The binder covered a patch of an Enterobacteriaceae phosphoribosyltransferase where a helix and the loop after it met neighboring strands, with hydrophobic side chains lying among acidic and basic ones. The binder was a nanobody, numbered here sequentially along its chain, as is the target. All structures and effects on binding came from calculation, and none from experiment.

Target sequence: MNFVSLENMISDIRGFIPELAIHDFDLIVGIPRSGMIPAYTIGLYLNIDVTDVSSFVKNVPLQRGISREKPTSLKLPQDAKKILLVDDSYTTGKSLANTIGKIPMELRNRIVYHRQRKS

Starting nanobody: EVQLVESGGGLVQPGGSLRLSCAASDYLFRTYIIGWYRQAPGKGREFVAAIRSRGKTAYADSVKGRFTISRDNSKNTVYLQMNSLRAEDTAVYYCAAIGEFSLEWPYWGQGTQVTVSS

Predicted starting complex, target first:
Amino acid sequence: MNFVSLENMISDIRGFIPELAIHDFDLIVGIPRSGMIPAYTIGLYLNIDVTDVSSFVKNVPLQRGISREKPTSLKLPQDAKKILLVDDSYTTGKSLANTIGKIPMELRNRIVYHRQRKS
Amino acid sequence: EVQLVESGGGLVQPGGSLRLSCAASDYLFRTYIIGWYRQAPGKGREFVAAIRSRGKTAYADSVKGRFTISRDNSKNTVYLQMNSLRAEDTAVYYCAAIGEFSLEWPYWGQGTQVTVSS
Repeated sequence: MNFVSLENMISDIRGFIPELAIHDFDLIVGIPRSGMIPAYTIGLYLNIDVTDVSSFVKNVPLQRGISREKPTSLKLPQDAKKILLVDDSYTTGKSLANTIGKIPMELRNRIVYHRQRKS
Repeated sequence: EVQLVESGGGLVQPGGSLRLSCAASDYLFRTYIIGWYRQAPGKGREFVAAIRSRGKTAYADSVKGRFTISRDNSKNTVYLQMNSLRAEDTAVYYCAAIGEFSLEWPYWGQGTQVTVSS
């Protein structure tokens, strides 16, 4: 991804934020590595915690980063009730299926999948 | 059977106001997020506003402060009050509904034309 492609992606995400804001997501989960860029971008715009899919599967406690202004009840990612799973434009169907297969089945109904295209 | 029926479109002068209505089936109204998209000639559909069954709203930046989305639970109807209309608001306006766990809107009304003369 070059600087022009990244700038276009961020602009597209900013335009999409109002549509996303109507949903009550409480966690963003990115598919590494390139899916993390759009995942963090969305999380910053919406002020929603972000983790990666491996940490989500292992239920690794959430990192708050620099921001401590949000009083949060969400400590463990698997306690999230509505999750946005963010992918990049080039994840194969087989690779995606393997990744989703690692997620406990009872949590999959909380997940909304989003593929961030390069635009 | 799931249905969305728009009404209230028309011709209005710049600076004027118009209220669109979207009547929804009871099931859709109670459980779905209902919103408005618009499409000007030669352009893609653009998000305008949405409202949840419990009342939370969201607006596109281009309409914030001018448009208000609301719901009347007794009539299963969602309204879009459009104030301070501009020529660039001219479009076909579509009511749409989306479930909680989708980013694609599967239910669409027929559309109603809004024309702001300039």

In the starting model, nanobody residues I33, A50, R52 and A58 gathered around target I22. Framework F47 lay against target P18 and E19, and Y37 hydrogen-bonded to E19. In CDR2, R52 and K56 formed salt bridges with target D24. In CDR3, E100 paired with target K82, F101 rested on target K82, R110 and V112, and L103 fitted against target L20, H23, V112 and H114.

## Variant 1: R52S

The CDR2 mutation R52S left predicted affinity about the same. Arginine had hydrogen-bonded to the backbone of target I22 and paired with D24, but also lay near the like charge of target K82. Serine kept only the packing against I22. Elsewhere, binder R54 picked up a salt bridge to D24 and E100 gained a backbone hydrogen bond to target H23, which may have offset the losses. The starting design remained the incumbent.

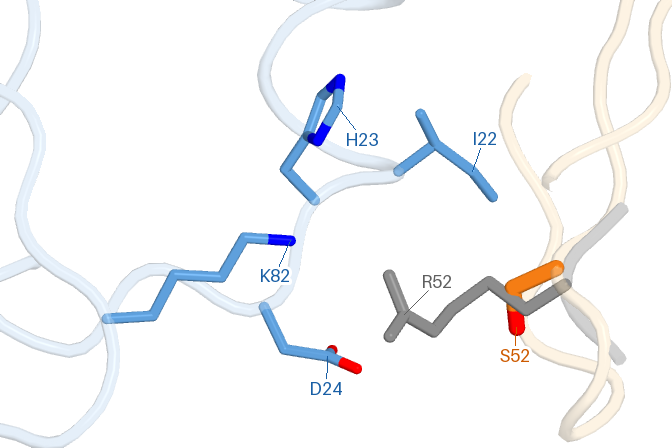
R52S beside target I22, H23, D24 and K82, with the old side chain gray, the new one orange and target residues blue. Each close-up shows one of several predicted models, with close polar atoms joined by dashes; only those that persist from model to model count as bonds in the text.

## Variant 2: F101S

With F101S in CDR3, the nanobody was predicted to bind about as well as before. The ring's contacts with target K82, R110 and V112 gave way to a serine contact with N109, while binder K56 added packing against target D24. The aromatic group apparently contributed less than its contacts suggested. The mutation was not kept.

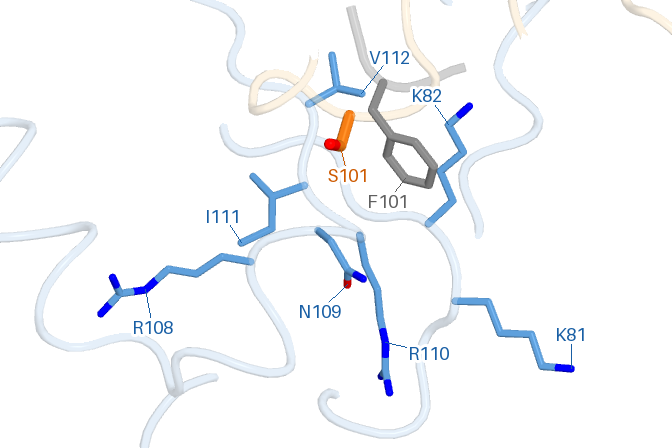
F101S among target residues including K82, N109, R110 and V112.

## Variant 3: I98V

I98V, near the start of CDR3, was expected to enhance affinity and became the incumbent. Isoleucine had only grazed target H23, and valine made no lasting target contact. The gain appeared at binder L103, which now also reached target F16 and F25. Trimming one carbon may have let the loop seat that leucine more fully in its hydrophobic site.

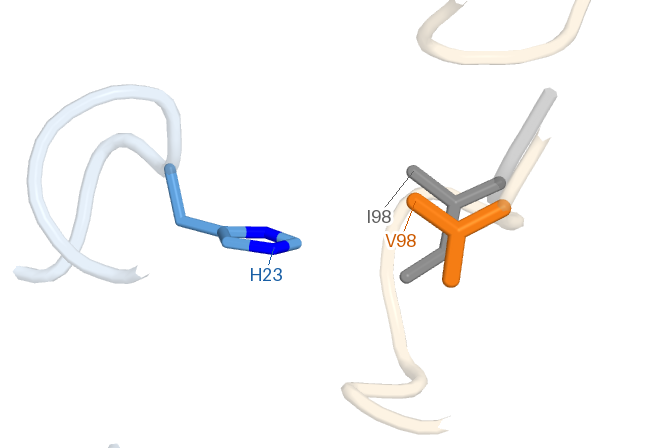
I98V shown with target H23.

## Variant 4: I34M

Predicted affinity fell sharply when I34M was added in CDR1, and the mutation was dropped. Isoleucine had no persistent contact with the target, yet the methionine variant could not be placed reliably. An effect on the nanobody's own packing was possible, but the contacts did not explain the result.

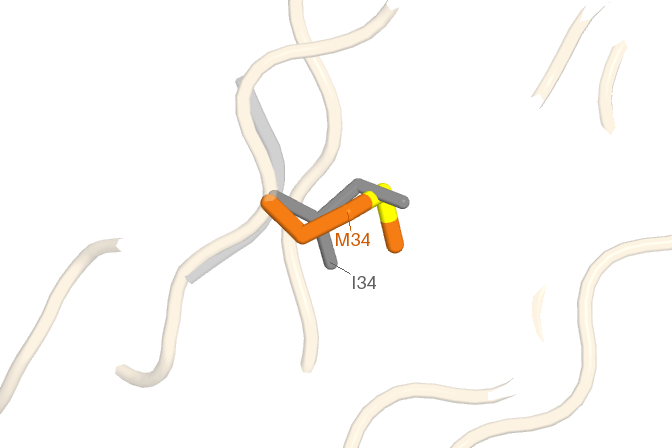
I34M laid onto the earlier design's pose, with no target residue near enough to draw.

## Variant 5: R54S

R54S made a much poorer predicted binder. In the incumbent, this CDR2 arginine formed a salt bridge with target D24, and with serine the binding arrangement became uncertain. A short, neutral side chain could supply neither the reach nor the charge, which suggested that positive charge around D24 mattered in this background.

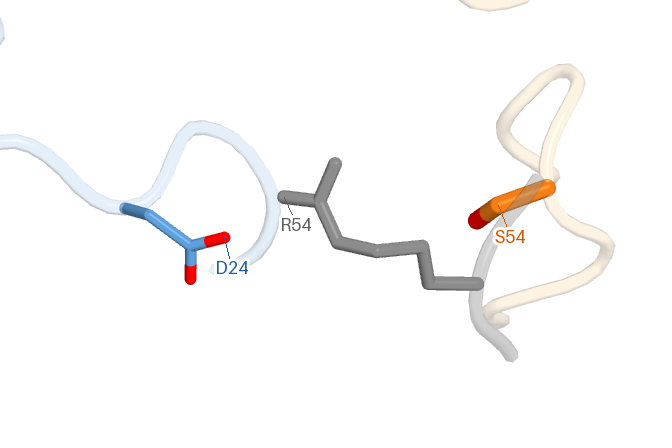
R54S shown with target D24.

## Variant 6: E100P

The calculation strongly disfavored E100P in CDR3. Glutamate had held target K82 through both a salt bridge and a backbone hydrogen bond, whereas the proline variant gave no dependable complex. Proline removes the charge, lacks a backbone NH and restricts loop shape, so this variant alone could not separate those possible causes.

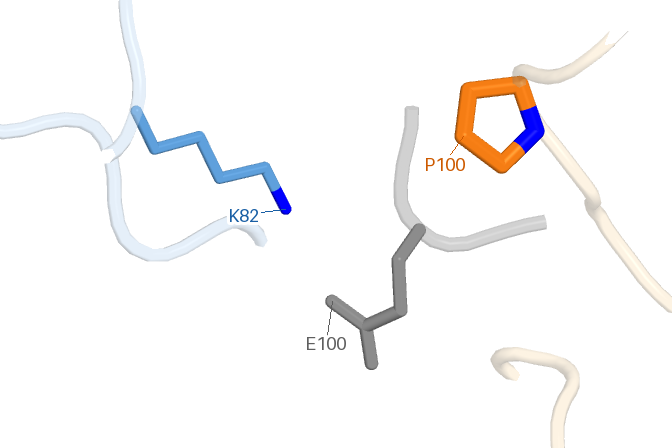
E100P overlaid on the earlier design's pose, beside target K82.

## Variant 7: F101D

F101D had little effect on predicted affinity, and the I98V design stayed the incumbent. Aspartate only brushed target V112, where phenylalanine had lain against K82, R110 and V112. An acid might have seemed suited to those basic neighbors, but no salt bridge formed. As with serine, the result implied that the ring was dispensable.

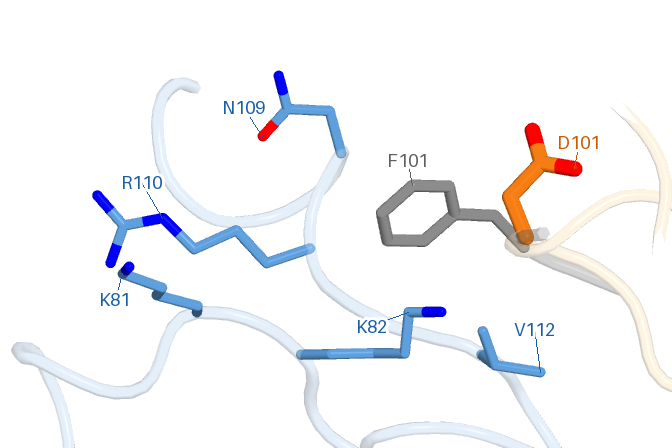
F101D with target K81, K82, N109, R110 and V112.

## Variant 8: L103D

L103D in CDR3 was expected to reduce affinity greatly. Leucine had nestled among target F16, L20, H23, F25, V112 and H114, and the aspartate variant found no convincing placement. The side chains are similar in size, so the likely cost was losing hydrophobic contact while pushing a carboxylate, which prefers water, into a largely nonpolar site.

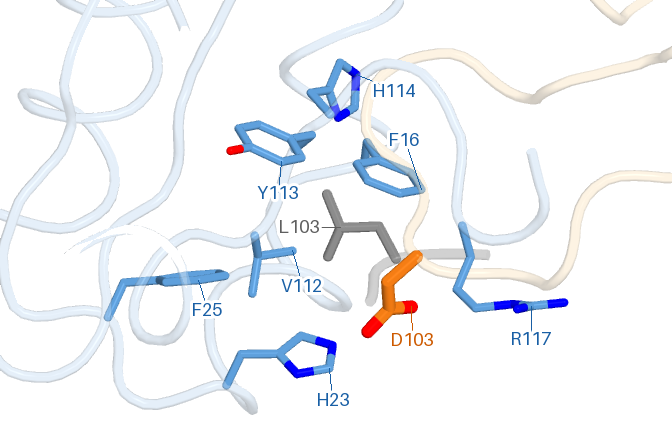
L103D with target residues including F16, H23, F25, V112 and H114.

## Variant 9: E100Y

The E100Y variant was predicted to bind far worse. Tyrosine could not replace the salt bridge to target K82, and the model was too uncertain to assign new contacts. Unlike proline, tyrosine retains an ordinary backbone, which pointed toward the lost charge as a shared cause, although its bulk may also have hurt.

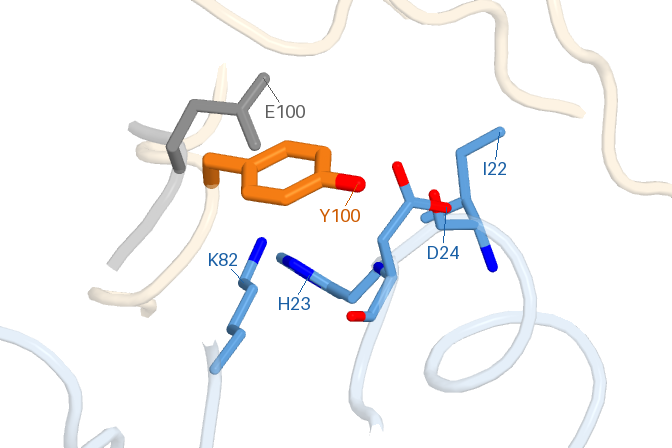
E100Y laid onto the earlier design's pose, with target I22, H23, D24 and K82.

## Variant 10: S102I

S102I in CDR3 brought a steep fall in predicted affinity. Serine had made only glancing contact with target H23 and V112, and the isoleucine variant had no well-defined position on the target. Despite the nearby valine, added hydrophobic surface did not help. The branched side chain may have crowded the interface or distorted the loop beside binder L103.

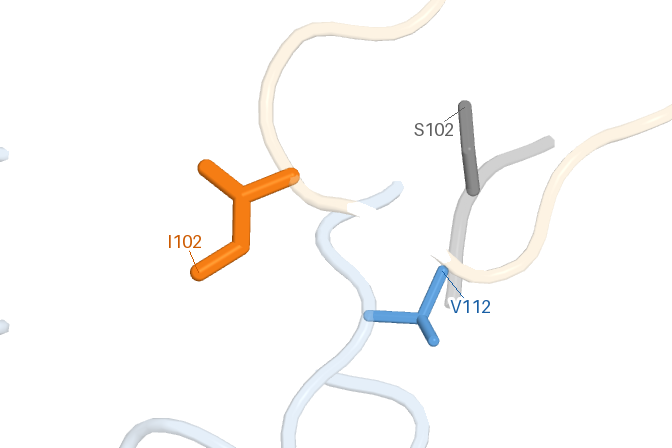
S102I superimposed on the earlier design's pose, near target V112.

## Variant 11: K56T

K56T in CDR2 was heavily disfavored by the calculation. Lysine had hydrogen-bonded to the backbone of target A21 and formed a salt bridge with D24. With threonine, no trustworthy arrangement emerged. Being uncharged, it could not keep the salt bridge, and it was probably too short to reach the target backbone.

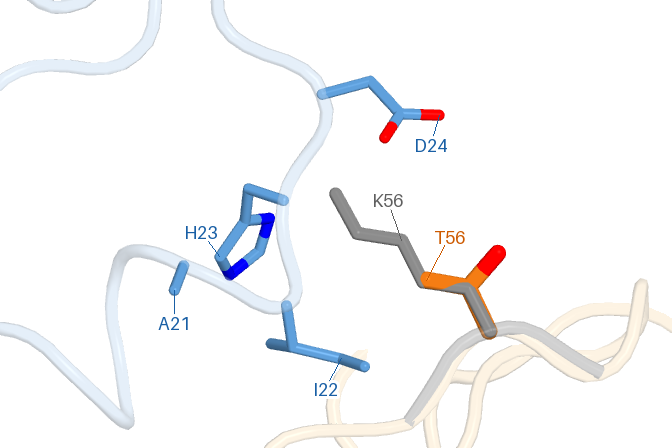
K56T placed on the earlier design's pose, with target A21, I22, H23 and D24.

## Variant 12: E100F

E100F produced a far poorer predicted binder. The glutamate that paired with target K82 was gone, and the complex could no longer be modelled with confidence. Proline, tyrosine and phenylalanine all lack a negative charge, so loss of that pairing was the simplest common explanation, though no conservative replacement was tested.

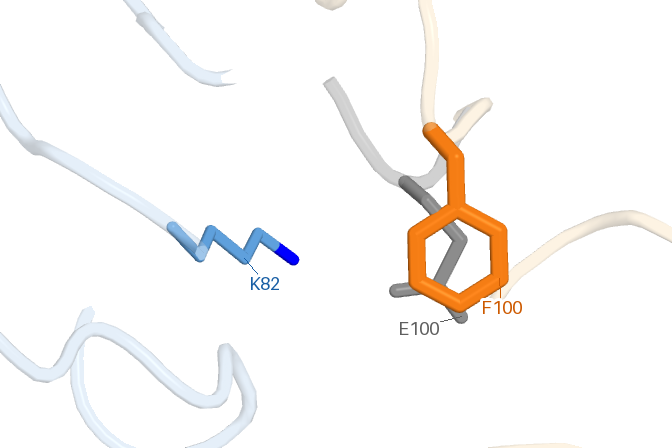
E100F overlaid on the earlier design's pose, next to target K82.

## Variant 13: S102P

Predicted affinity dropped markedly with S102P. Serine's light contacts with target H23 and V112 were replaced by a faint one with N109, and binder L103 lost its contact with target F16. Proline may have redirected the loop and partly unseated the leucine. Together with S102I, this suggested that the position needed a small residue that left the backbone free to adjust.

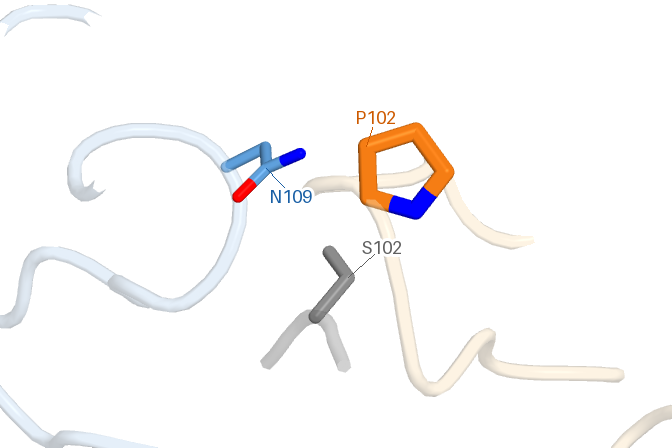
S102P near target N109, with the old binder laid onto the new pose.

## Variant 14: P106S

Predicted affinity rose with P106S, toward the end of CDR3, and I98V/P106S became the incumbent. Neither proline nor serine held a stable contact with the target, and the only contact change was that binder Y37 lost its packing against target E19. That did not account for the gain. Relaxing a backbone restraint at the base of the loop was one possible reason.

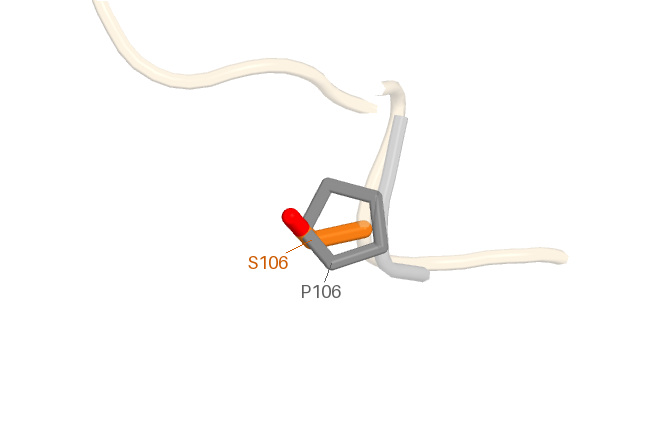
P106S, with no target residue close enough to be shown.

## Variant 15: R52E

The charge reversal R52E was predicted to bind much worse and was discarded. Arginine had contacted target I22, hydrogen-bonded to its backbone and paired with D24, while the glutamate variant had no reliable placement. Because serine had been tolerated here in the starting design, repulsion from D24 was a likelier cause than loss of arginine alone. Any attraction to nearby target K82 apparently did not compensate.

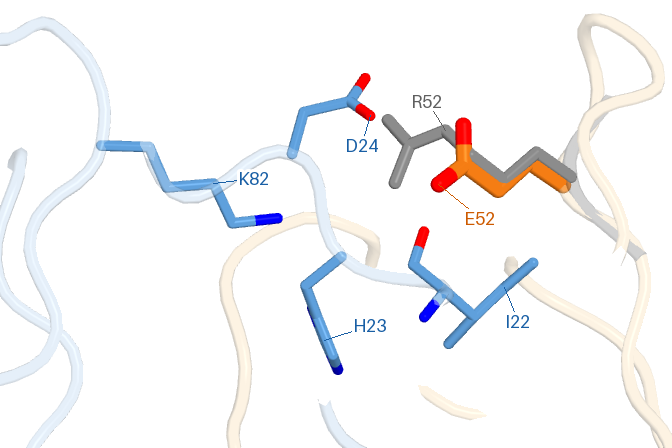
R52E laid onto the earlier design's pose, with target I22, H23, D24 and K82.

## Variant 16: I34M

On the I98V/P106S background, I34M left predicted affinity essentially unchanged and was not adopted. Neither side chain engaged the target consistently. The same mutation had been strongly disfavored before P106S was present, so its computed effect appeared to depend on background, for reasons the contacts did not reveal.

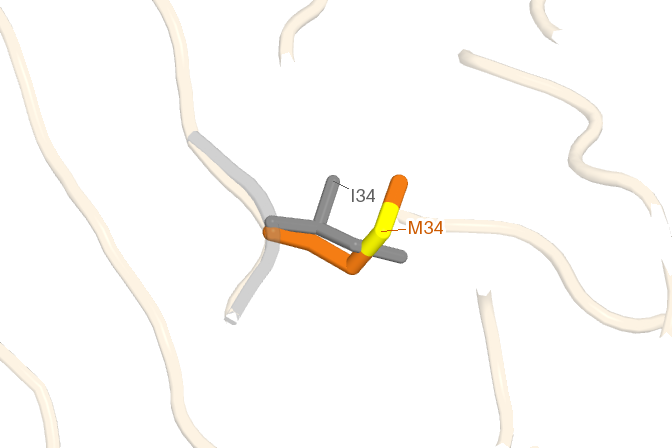
I34M, with no target residue within drawing range.

## The resulting design

The best design was I98V/P106S. It was predicted to bind far better than the starting nanobody, although confidence in its modelled interface was only moderate. That interface included a contact between binder I33 and target H23, and a hydrogen bond from binder W105 to target E19.

Final nanobody: EVQLVESGGGLVQPGGSLRLSCAASDYLFRTYIIGWYRQAPGKGREFVAAIRSRGKTAYADSVKGRFTISRDNSKNTVYLQMNSLRAEDTAVYYCAAVGEFSLEWSYWGQGTQVTVSS

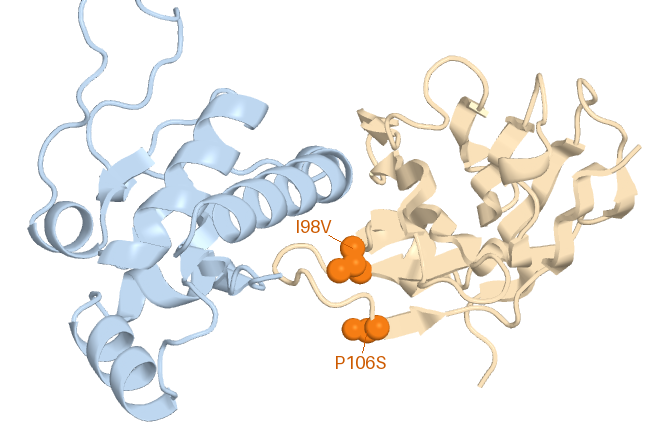
The whole final complex, with the target pale blue, the binder pale orange and the I98V and P106S side chains as orange spheres.

## What the predictions favored

The predictions favored hydrophobic contact at two sites. Binder L103 filled the site lined by target F16, L20, H23, F25, V112 and H114, where aspartate was strongly disfavored. Binder I33, A50 and A58 surrounded target I22, while F47 covered P18 and E19, and Y37 and W105 supplied hydrogen bonds to E19. None of this second group was mutated, so its importance rested on the modelled contacts alone.

Around those sites, the calculation preferred complementary charges: an acid at binder position 100 for target K82, and long basic side chains in CDR2 for target D24. K56 and R54 were both worth retaining, although the R54 salt bridge was not among the final contacts. Position 52 tolerated serine in the starting design, but an acid there was one to avoid.

Within CDR3, the predictions favored keeping serine at 102 and avoiding proline or aromatic residues at 100, whereas F101 could become serine or aspartate with little consequence. Both predicted gains, valine at 98 and serine at 106, came from the ends of the loop, without sustained target contact. Small changes there, which may have adjusted how CDR3 met the target, fared better than replacing the residues that touched it.